Tuning a minibinder against a bacterial DUF5615 protein

A phenylalanine sits in a loop near the end of the target, a bacterial DUF5615 domain-containing protein, offering an aromatic ring at a site that also holds several aspartates. The binder was a helical miniprotein of 86 residues.

Target sequence: MRLFIDECLSPTFARQLAELGHDAIHPLHGGRRGQLDHTVKDACIAEDRVIVTENVGDFKALLGKEPIHPGLIALPQTGRVQGWALILAALAFLERQGRDPMDALVNHCLEFDETGKPRLHPLFAPD

Starting binder: GAQHDDSEMSAAQRMMRKVMRKFGPPFRKLREAMERGGGEEAFKQALAELSGSDDSEEMKRLAKQMAKFMFRRFMRRAEERRARRQ

Predicted starting complex, target first:
Amino acid sequence: MRLFIDECLSPTFARQLAELGHDAIHPLHGGRRGQLDHTVKDACIAEDRVIVTENVGDFKALLGKEPIHPGLIALPQTGRVQGWALILAALAFLERQGRDPMDALVNHCLEFDETGKPRLHPLFAPD
Amino acid sequence: GAQHDDSEMSAAQRMMRKVMRKFGPPFRKLREAMERGGGEEAFKQALAELSGSDDSEEMKRLAKQMAKFMFRRFMRRAEERRARRQ
Repeated sequence: MRLFIDECLSPTFARQLAELGHDAIHPLHGGRRGQLDHTVKDACIAEDRVIVTENVGDFKALLGKEPIHPGLIALPQTGRVQGWALILAALAFLERQGRDPMDALVNHCLEFDETGKPRLHPLFAPD
Repeated sequence: GAQHDDSEMSAAQRMMRKVMRKFGPPFRKLREAMERGGGEEAFKQALAELSGSDDSEEMKRLAKQMAKFMFRRFMRRAEERRARRQ
């Protein structure tokens, strides 16, 4: 997959994803520190990257206004160890959908319910 | 129901849903042609068909945006497959 790991998440996630064969970046790796959320959103749309973030509300609002976007993986705020486990669970879930994970996420958000189960749904902008 | 789905979608998502419903056959034809190796010629034909539509300029613009997205993603995947074989 092509992934952007949000600044608030551990930069080690991008390295670990690269070890698994994904094209993943973190702002520390490309001099993108401190970029505004809309700048991040525009870059990820242009680069065809799924956004992985704990800042769910802001990115849902930004992406939900776009007619087409690569999608969003929304993590609860759980710390590094659990965050990595949830990323692995998200990837496994997307692989089981019977189609390309990147196609499954177009205009969609992948979230986790209170039991830790992944849920994939169309992305709705808040009013 | 379907009416509940519409009330939960953003304006941008509702517009793109209309585009996908309106231009579904051209988008399926484009996807299938690209999967069979049709490439740039299939994309040019899709753009010509969308430009010639008697729909509103906004609908045509969004449909072309979707077609460009599909084409860019397909071309990147094709390049990645070639690199792995070499």

Every structure and outcome here came from computational prediction, not from experiment. Each round made one or more replacements in the parent, the best binder up to that point, and compared the variant with it.

Round 1 tried R73V in the binder's third helix. R73 formed salt bridges with target D48 and D103, and both lay against target M102 and hydrogen-bonded to its backbone. In short, binding was predicted to be far worse, and the parent stayed. The variant could not be placed reliably, probably because a short, nonpolar valine can neither reach nor pair with the aspartates.

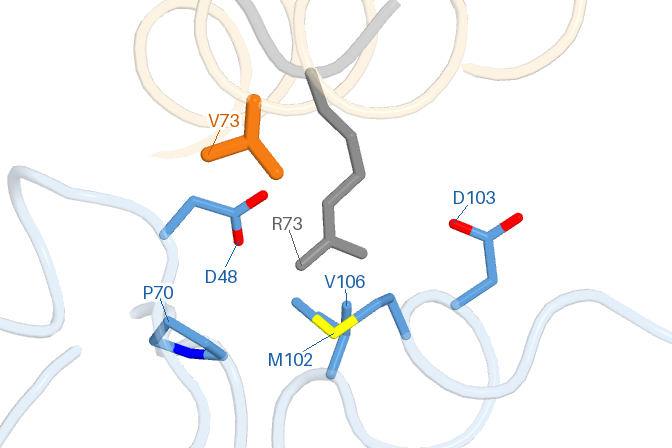
R73V near target D48, M102 and D103, with the old side chain gray, the new one orange and target residues blue. These views use one predicted model apiece and draw its polar contacts as dashes; a bond that most other predictions lack is treated as absent in the text.

Round 2 combined L62F, F69Y and R76E, all in the third helix. L62 rested on target P67, and F69 on target D48, I68 and V106, while R76 paired with target D48 and lay against the like-charged target R2. This binder was a much weaker predicted hit and was dropped. Its placement was uncertain. A glutamate facing D48 may have been repelled, though any of the replacements could have contributed.

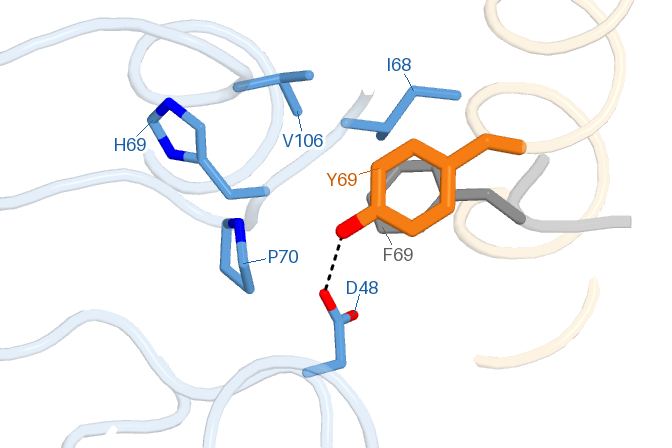
F69Y beside target D48, I68 and V106.

Round 3 paired D5F with F69Y. Binder D5, in a loop, only grazed target F124, while F69 lay against target D48, I68 and V106. The variant was predicted to lose affinity and was set aside. No dependable pose emerged. The tyrosine hydroxyl may suit that partly nonpolar patch poorly, but its effect was not isolated.

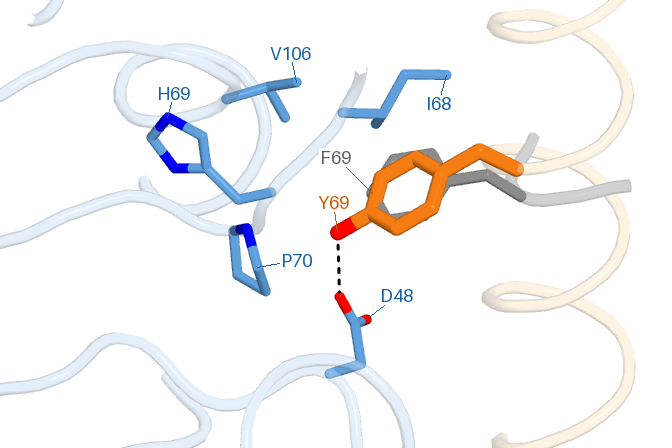
F69Y with target D48, I68, P70 and V106.

Round 4 introduced M16F, R28E and R77E. In the first helix, M16 touched target P67 and R28 had no lasting partner; in the third, R77 formed salt bridges with target D100 and D103. Given these replacements, the model expected improved binding, and the variant became the parent. The pose shifted. F16 settled against target V106, N107, H108 and F124, and binder R31 now paired with target D100 and D103. E28 remained free, and E77 sat near the like charge of D100. The broad ring and the new salt bridges may have outweighed that repulsion, though no single replacement can be credited.

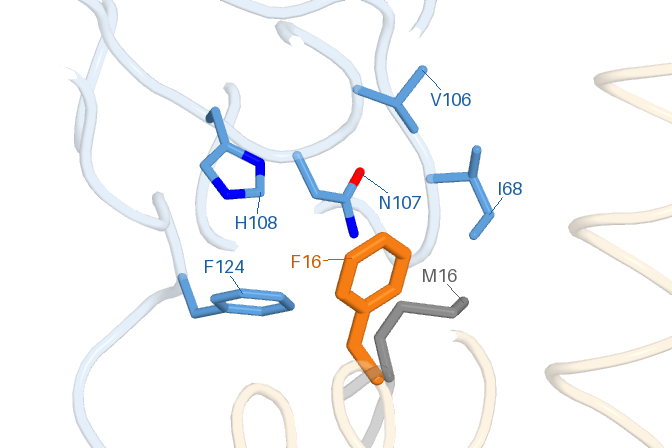
M16F among target V106, N107, H108 and F124, with the old binder laid onto the new pose.

Round 5 tested R73Y, replacing the arginine that still linked target D48, D103 and M102. With tyrosine there, predicted engagement was severely impaired, so the parent was kept. The model found no convincing arrangement, suggesting that bulk and a hydroxyl could not substitute for positive charge.

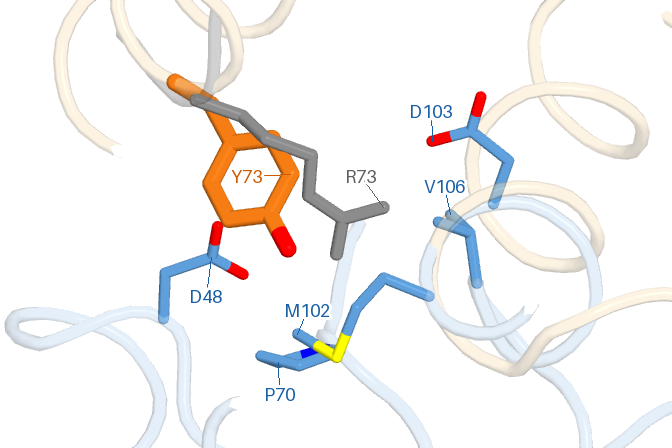
R73Y laid onto the parent's pose, near target D48, M102 and D103.

Round 6 made R76Q, where the arginine paired with target D48 and lay alongside target R2. The forecast was much worse binding, and the replacement was discarded. The pose was unresolved. Glutamine removes the like charge beside R2, but losing the salt bridge apparently mattered more.

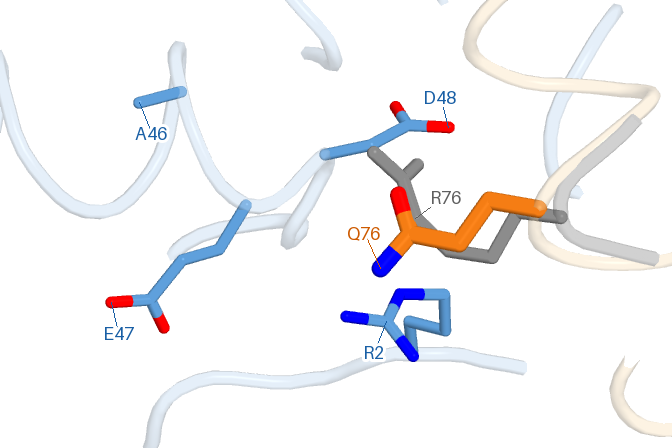
R76Q laid onto the parent's pose, near target R2 and D48.

Round 7 brought F16E, L62I and F69M. F16 covered target V106, N107, H108 and F124, L62 brushed target P67 and I68, and F69 met target I68, P70 and V106. The resulting binder was modelled as a far weaker hit and went no further. It had no trustworthy pose. Removing both rings, and putting a charge by F124, plausibly undermined the nonpolar contact.

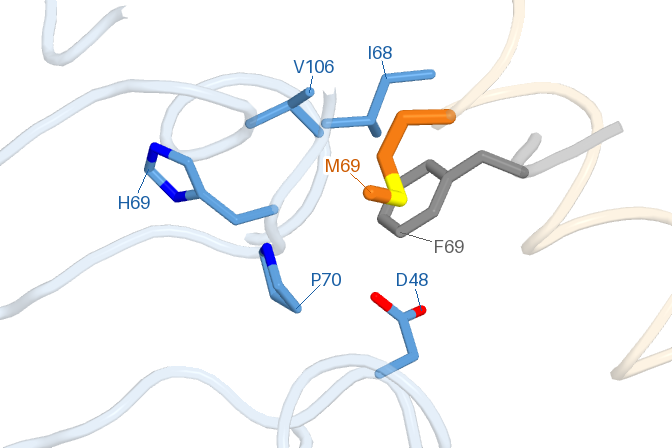
F69M beside target I68, P70 and V106.

Round 8 tried F16T, R31Y and L62M. F16 occupied its patch by target F124, R31 paired with target D100 and D103, and L62 lightly met target P67 and I68. The variant was expected to lose much of its affinity and was not kept. Its position was unclear; the smaller side chain at 16, the lost charge at 31, or both could have been responsible.

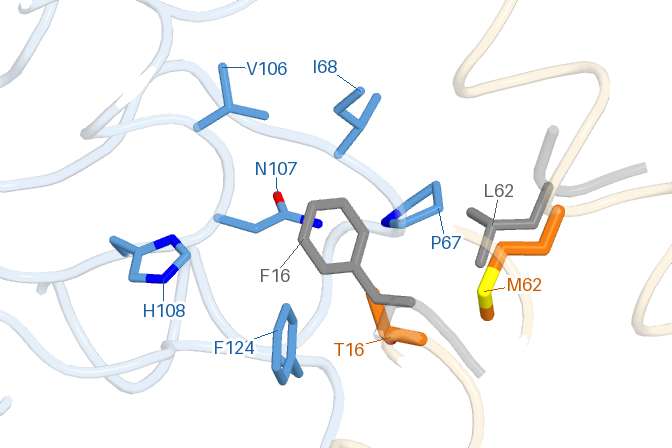
F16T and L62M near target P67, I68, V106 and F124.

Round 9 combined Q13W, Q65L and M70H. Binder Q13 leaned on target F124 and Q65 on target P67, while M70 just reached target D103. The model expected sharply diminished binding, leaving the parent in place. Without a reliable pose, the contacts gave no explanation.

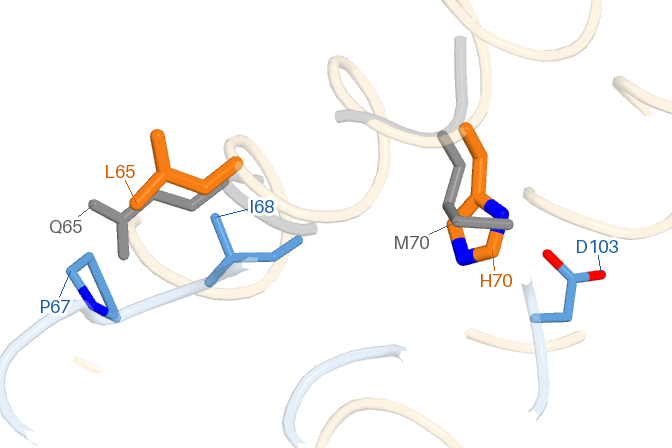
Q65L and M70H near target P67, I68 and D103.

Round 10 made F16W, R31L and R76L. F16 lay by target V106 and F124, R31 paired with target D100 and D103, and R76 with target D48. Predicted engagement was badly impaired, and the variant was dropped. It could not be positioned with confidence. Leucines cannot form salt bridges, and round 6 suggested that losing R76 alone could account for this.

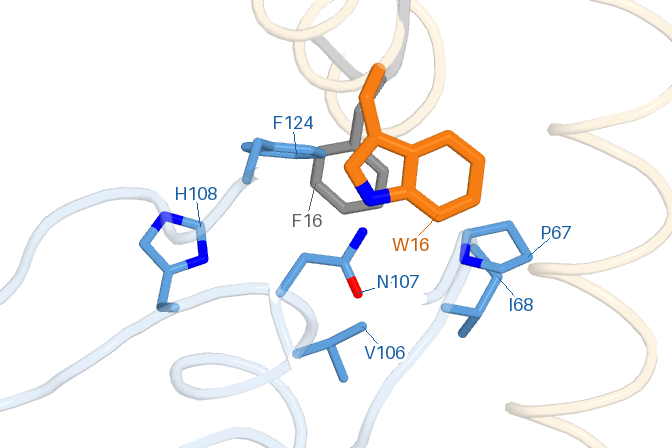
F16W laid onto the parent's pose, near target V106, N107 and F124.

Round 11 tested A11T in the first helix, where alanine made only glancing contact with target D127. The prediction was better binding, and this variant became the parent. T11 hydrogen-bonded to D127, with backbone bonding as well. A small hydroxyl side chain suits a carboxylate, and probably helped secure the end of the target chain.

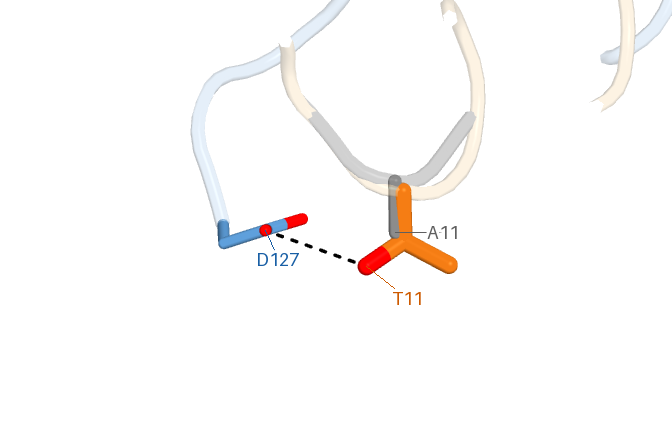
A11T beside target D127.

Round 12 paired F27S with F69V. F27, in the first helix, rested against target D103 and V106, and F69 against target D48, I68, P70 and V106. This binder was a far weaker computed hit and was passed over. No firm pose was found, perhaps because shrinking both rings left V106 poorly covered.

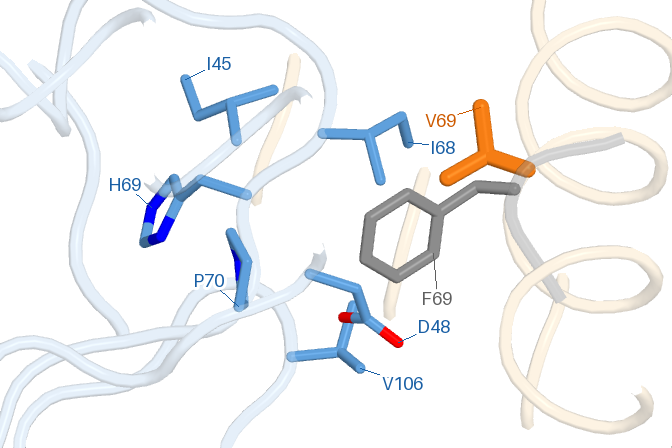
F69V laid onto the parent's pose, near target I68, P70 and V106.

Round 13 introduced F16W, F27Y and E35D. F16 touched target V106, N107 and F124, F27 touched target D103 and V106, and E35 formed a salt bridge with target R99. A large loss of affinity was predicted, and the parent remained. W16 met target I68, N107 and F124, Y27 kept only D103, and the shorter D35 hardly reached R99. Binder R76 gained packing against target D48, while binder P26 left D103. Both rings had lost V106, which, with the broken salt bridge, may explain the decline.

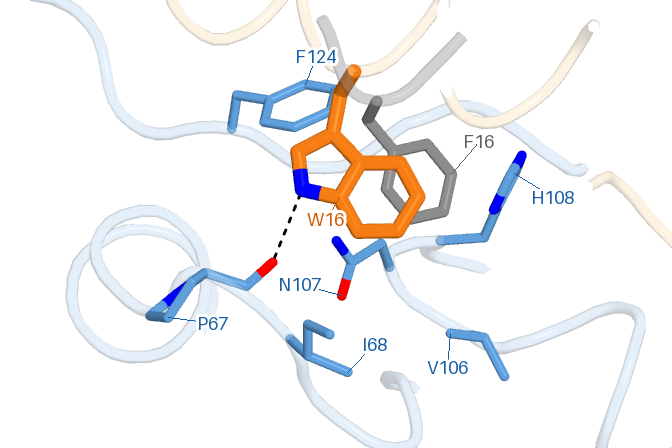
F16W among target I68, V106, N107 and F124.

Round 14 tried F16Y, E35N and R76P. F16 sat against target V106, N107 and F124, E35 paired with target R99, and R76 with target D48. The model expected greatly diminished binding, so none was retained. The pose was doubtful. Besides removing an arginine already shown to be sensitive, proline could have distorted the third helix.

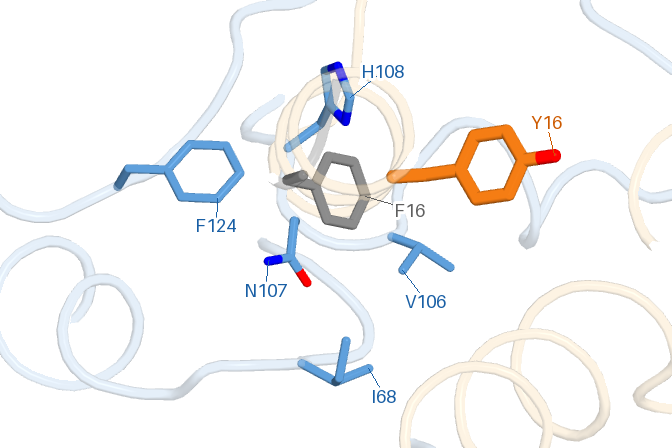
F16Y laid onto the parent's pose, near target V106, N107 and F124.

Round 15 combined Q13I and E28I. Q13 lay against target P122 and F124, and E28 by now formed a salt bridge with target R99. Engagement was predicted to suffer heavily, and the parent stood. I13 kept the same neighbours, but I28 had no steady partner. Binder M66 gained target V106, while binder T11 lost its bonds to target D127 and binder P26 left target D103. The lost polar contacts likely outweighed the added packing.

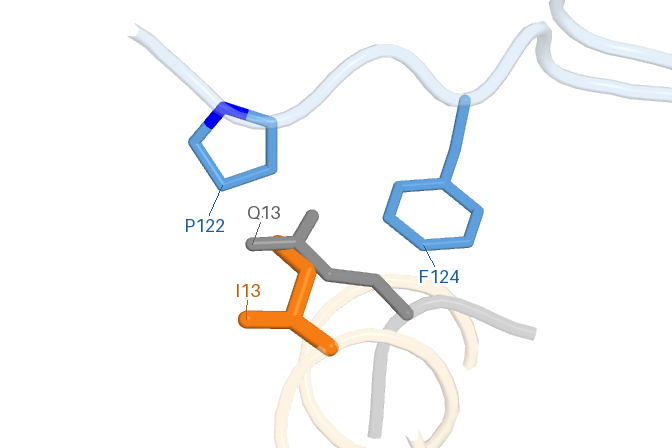
Q13I beside target P122 and F124.

Round 16 made R73L, at the arginine joining target D48, D103 and M102. Much worse binding was the forecast, and the variant was discarded. It lacked a credible pose. Leucine might pack against methionine, but, like valine and tyrosine, offers the aspartates no charge.

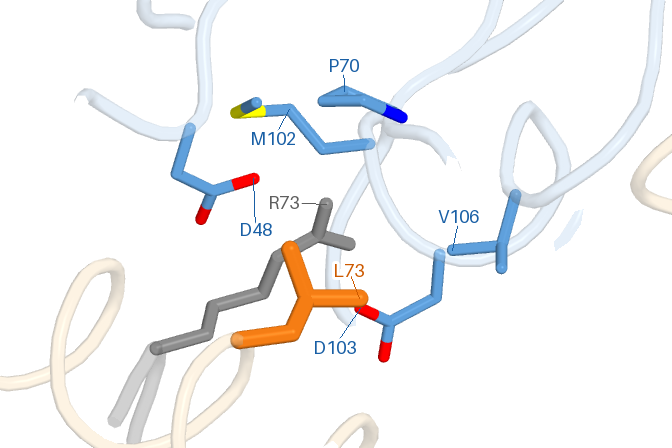
R73L laid onto the parent's pose, near target D48, M102 and D103.

Round 17 paired A12N with E77Q. Binder A12 skimmed target F124, and E77 sat near the like-charged target D100. This binder was a stronger predicted hit and became the parent. N12 still only skimmed F124, whereas Q77 hydrogen-bonded to D100. Binder F16 lost target V106, and binder P26 and F27 lost target D103. Trading repulsion for a hydrogen bond seemed the likelier cause of the gain, although neither replacement was tested alone.

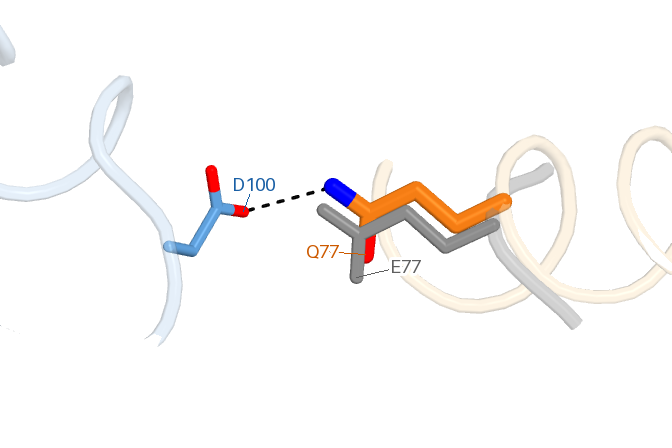
E77Q beside target D100.

Round 18 brought T11S, F16Y and R73L. T11 hydrogen-bonded to target D127, F16 met target N107 and F124, and R73 held target D48, D103 and M102. The variant was expected to lose affinity steeply and was not adopted. Its placement was unreliable. R73L had done as badly alone, so little could be learned about the other replacements.

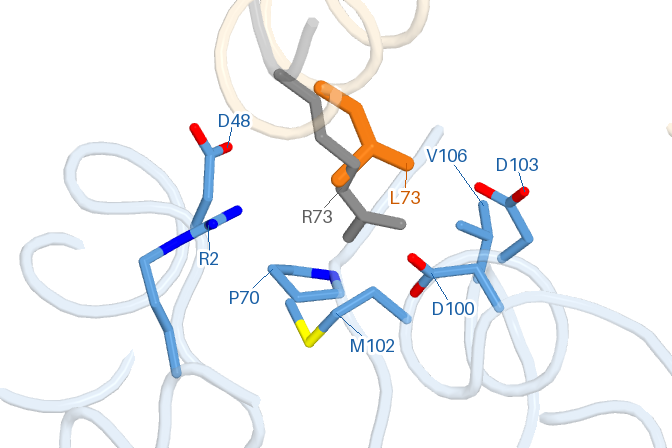
R73L near target D48, M102 and D103.

Round 19 tested D55E and Q65K. D55, in a binder loop, had no regular target contact, and Q65 only brushed target P67 and I68. The model expected essentially unaltered binding, and the parent was kept. E55 remained free and K65 brushed the same residues, so both positions appeared peripheral.

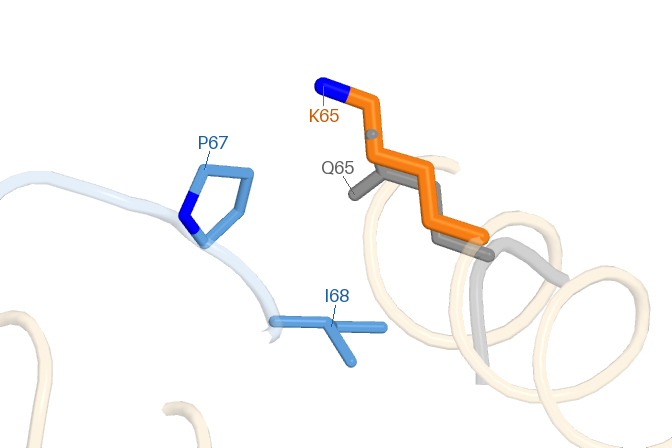
Q65K near target P67 and I68.

The best design was the round 17 variant, carrying A11T, A12N, M16F, R28E and R77Q relative to the start. It was predicted to bind far better than the starting binder, with a confidently modelled interface.

Final binder: GAQHDDSEMSTNQRMFRKVMRKFGPPFEKLREAMERGGGEEAFKQALAELSGSDDSEEMKRLAKQMAKFMFRRFMRQAEERRARRQ

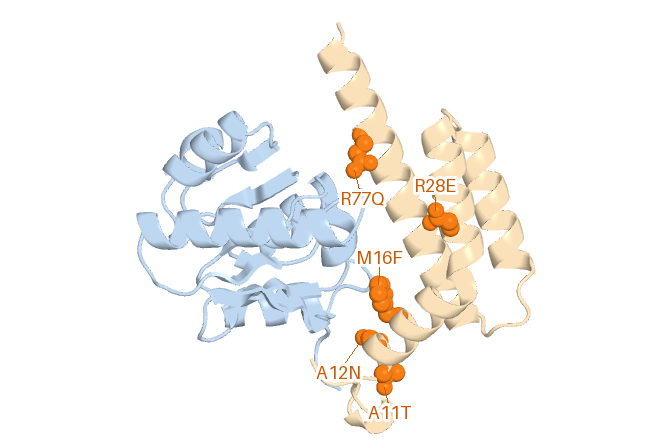
The final complex, with the target pale blue, the binder pale orange and side chains that differ from the start as orange spheres.

Against this target, the predictions favored positive charge facing the aspartates. The clearest cases were binder R73, spanning target D48 and D103 and bonding to the M102 backbone, and binder R76, paired with D48. Binder R31 also paired with D103, and binder E80 complemented target R2. Neutral hydrogen-bonding side chains suited two other places: threonine at binder position 11 for target D127 and, less certainly, glutamine at 77 for target D100.

The predictions also favored phenylalanine at binder position 16, against target N107 and F124, and at 69, against target I68 and V106, although both were only changed alongside other residues. Binder Q13 added contact with F124, and binder L62 and M66 with I68. The main thing to avoid was removing either arginine at 73 or 76. More tentatively, the predictions argued against shrinking, enlarging or adding polarity to those phenylalanines, and against leaving an acidic side chain beside target D100.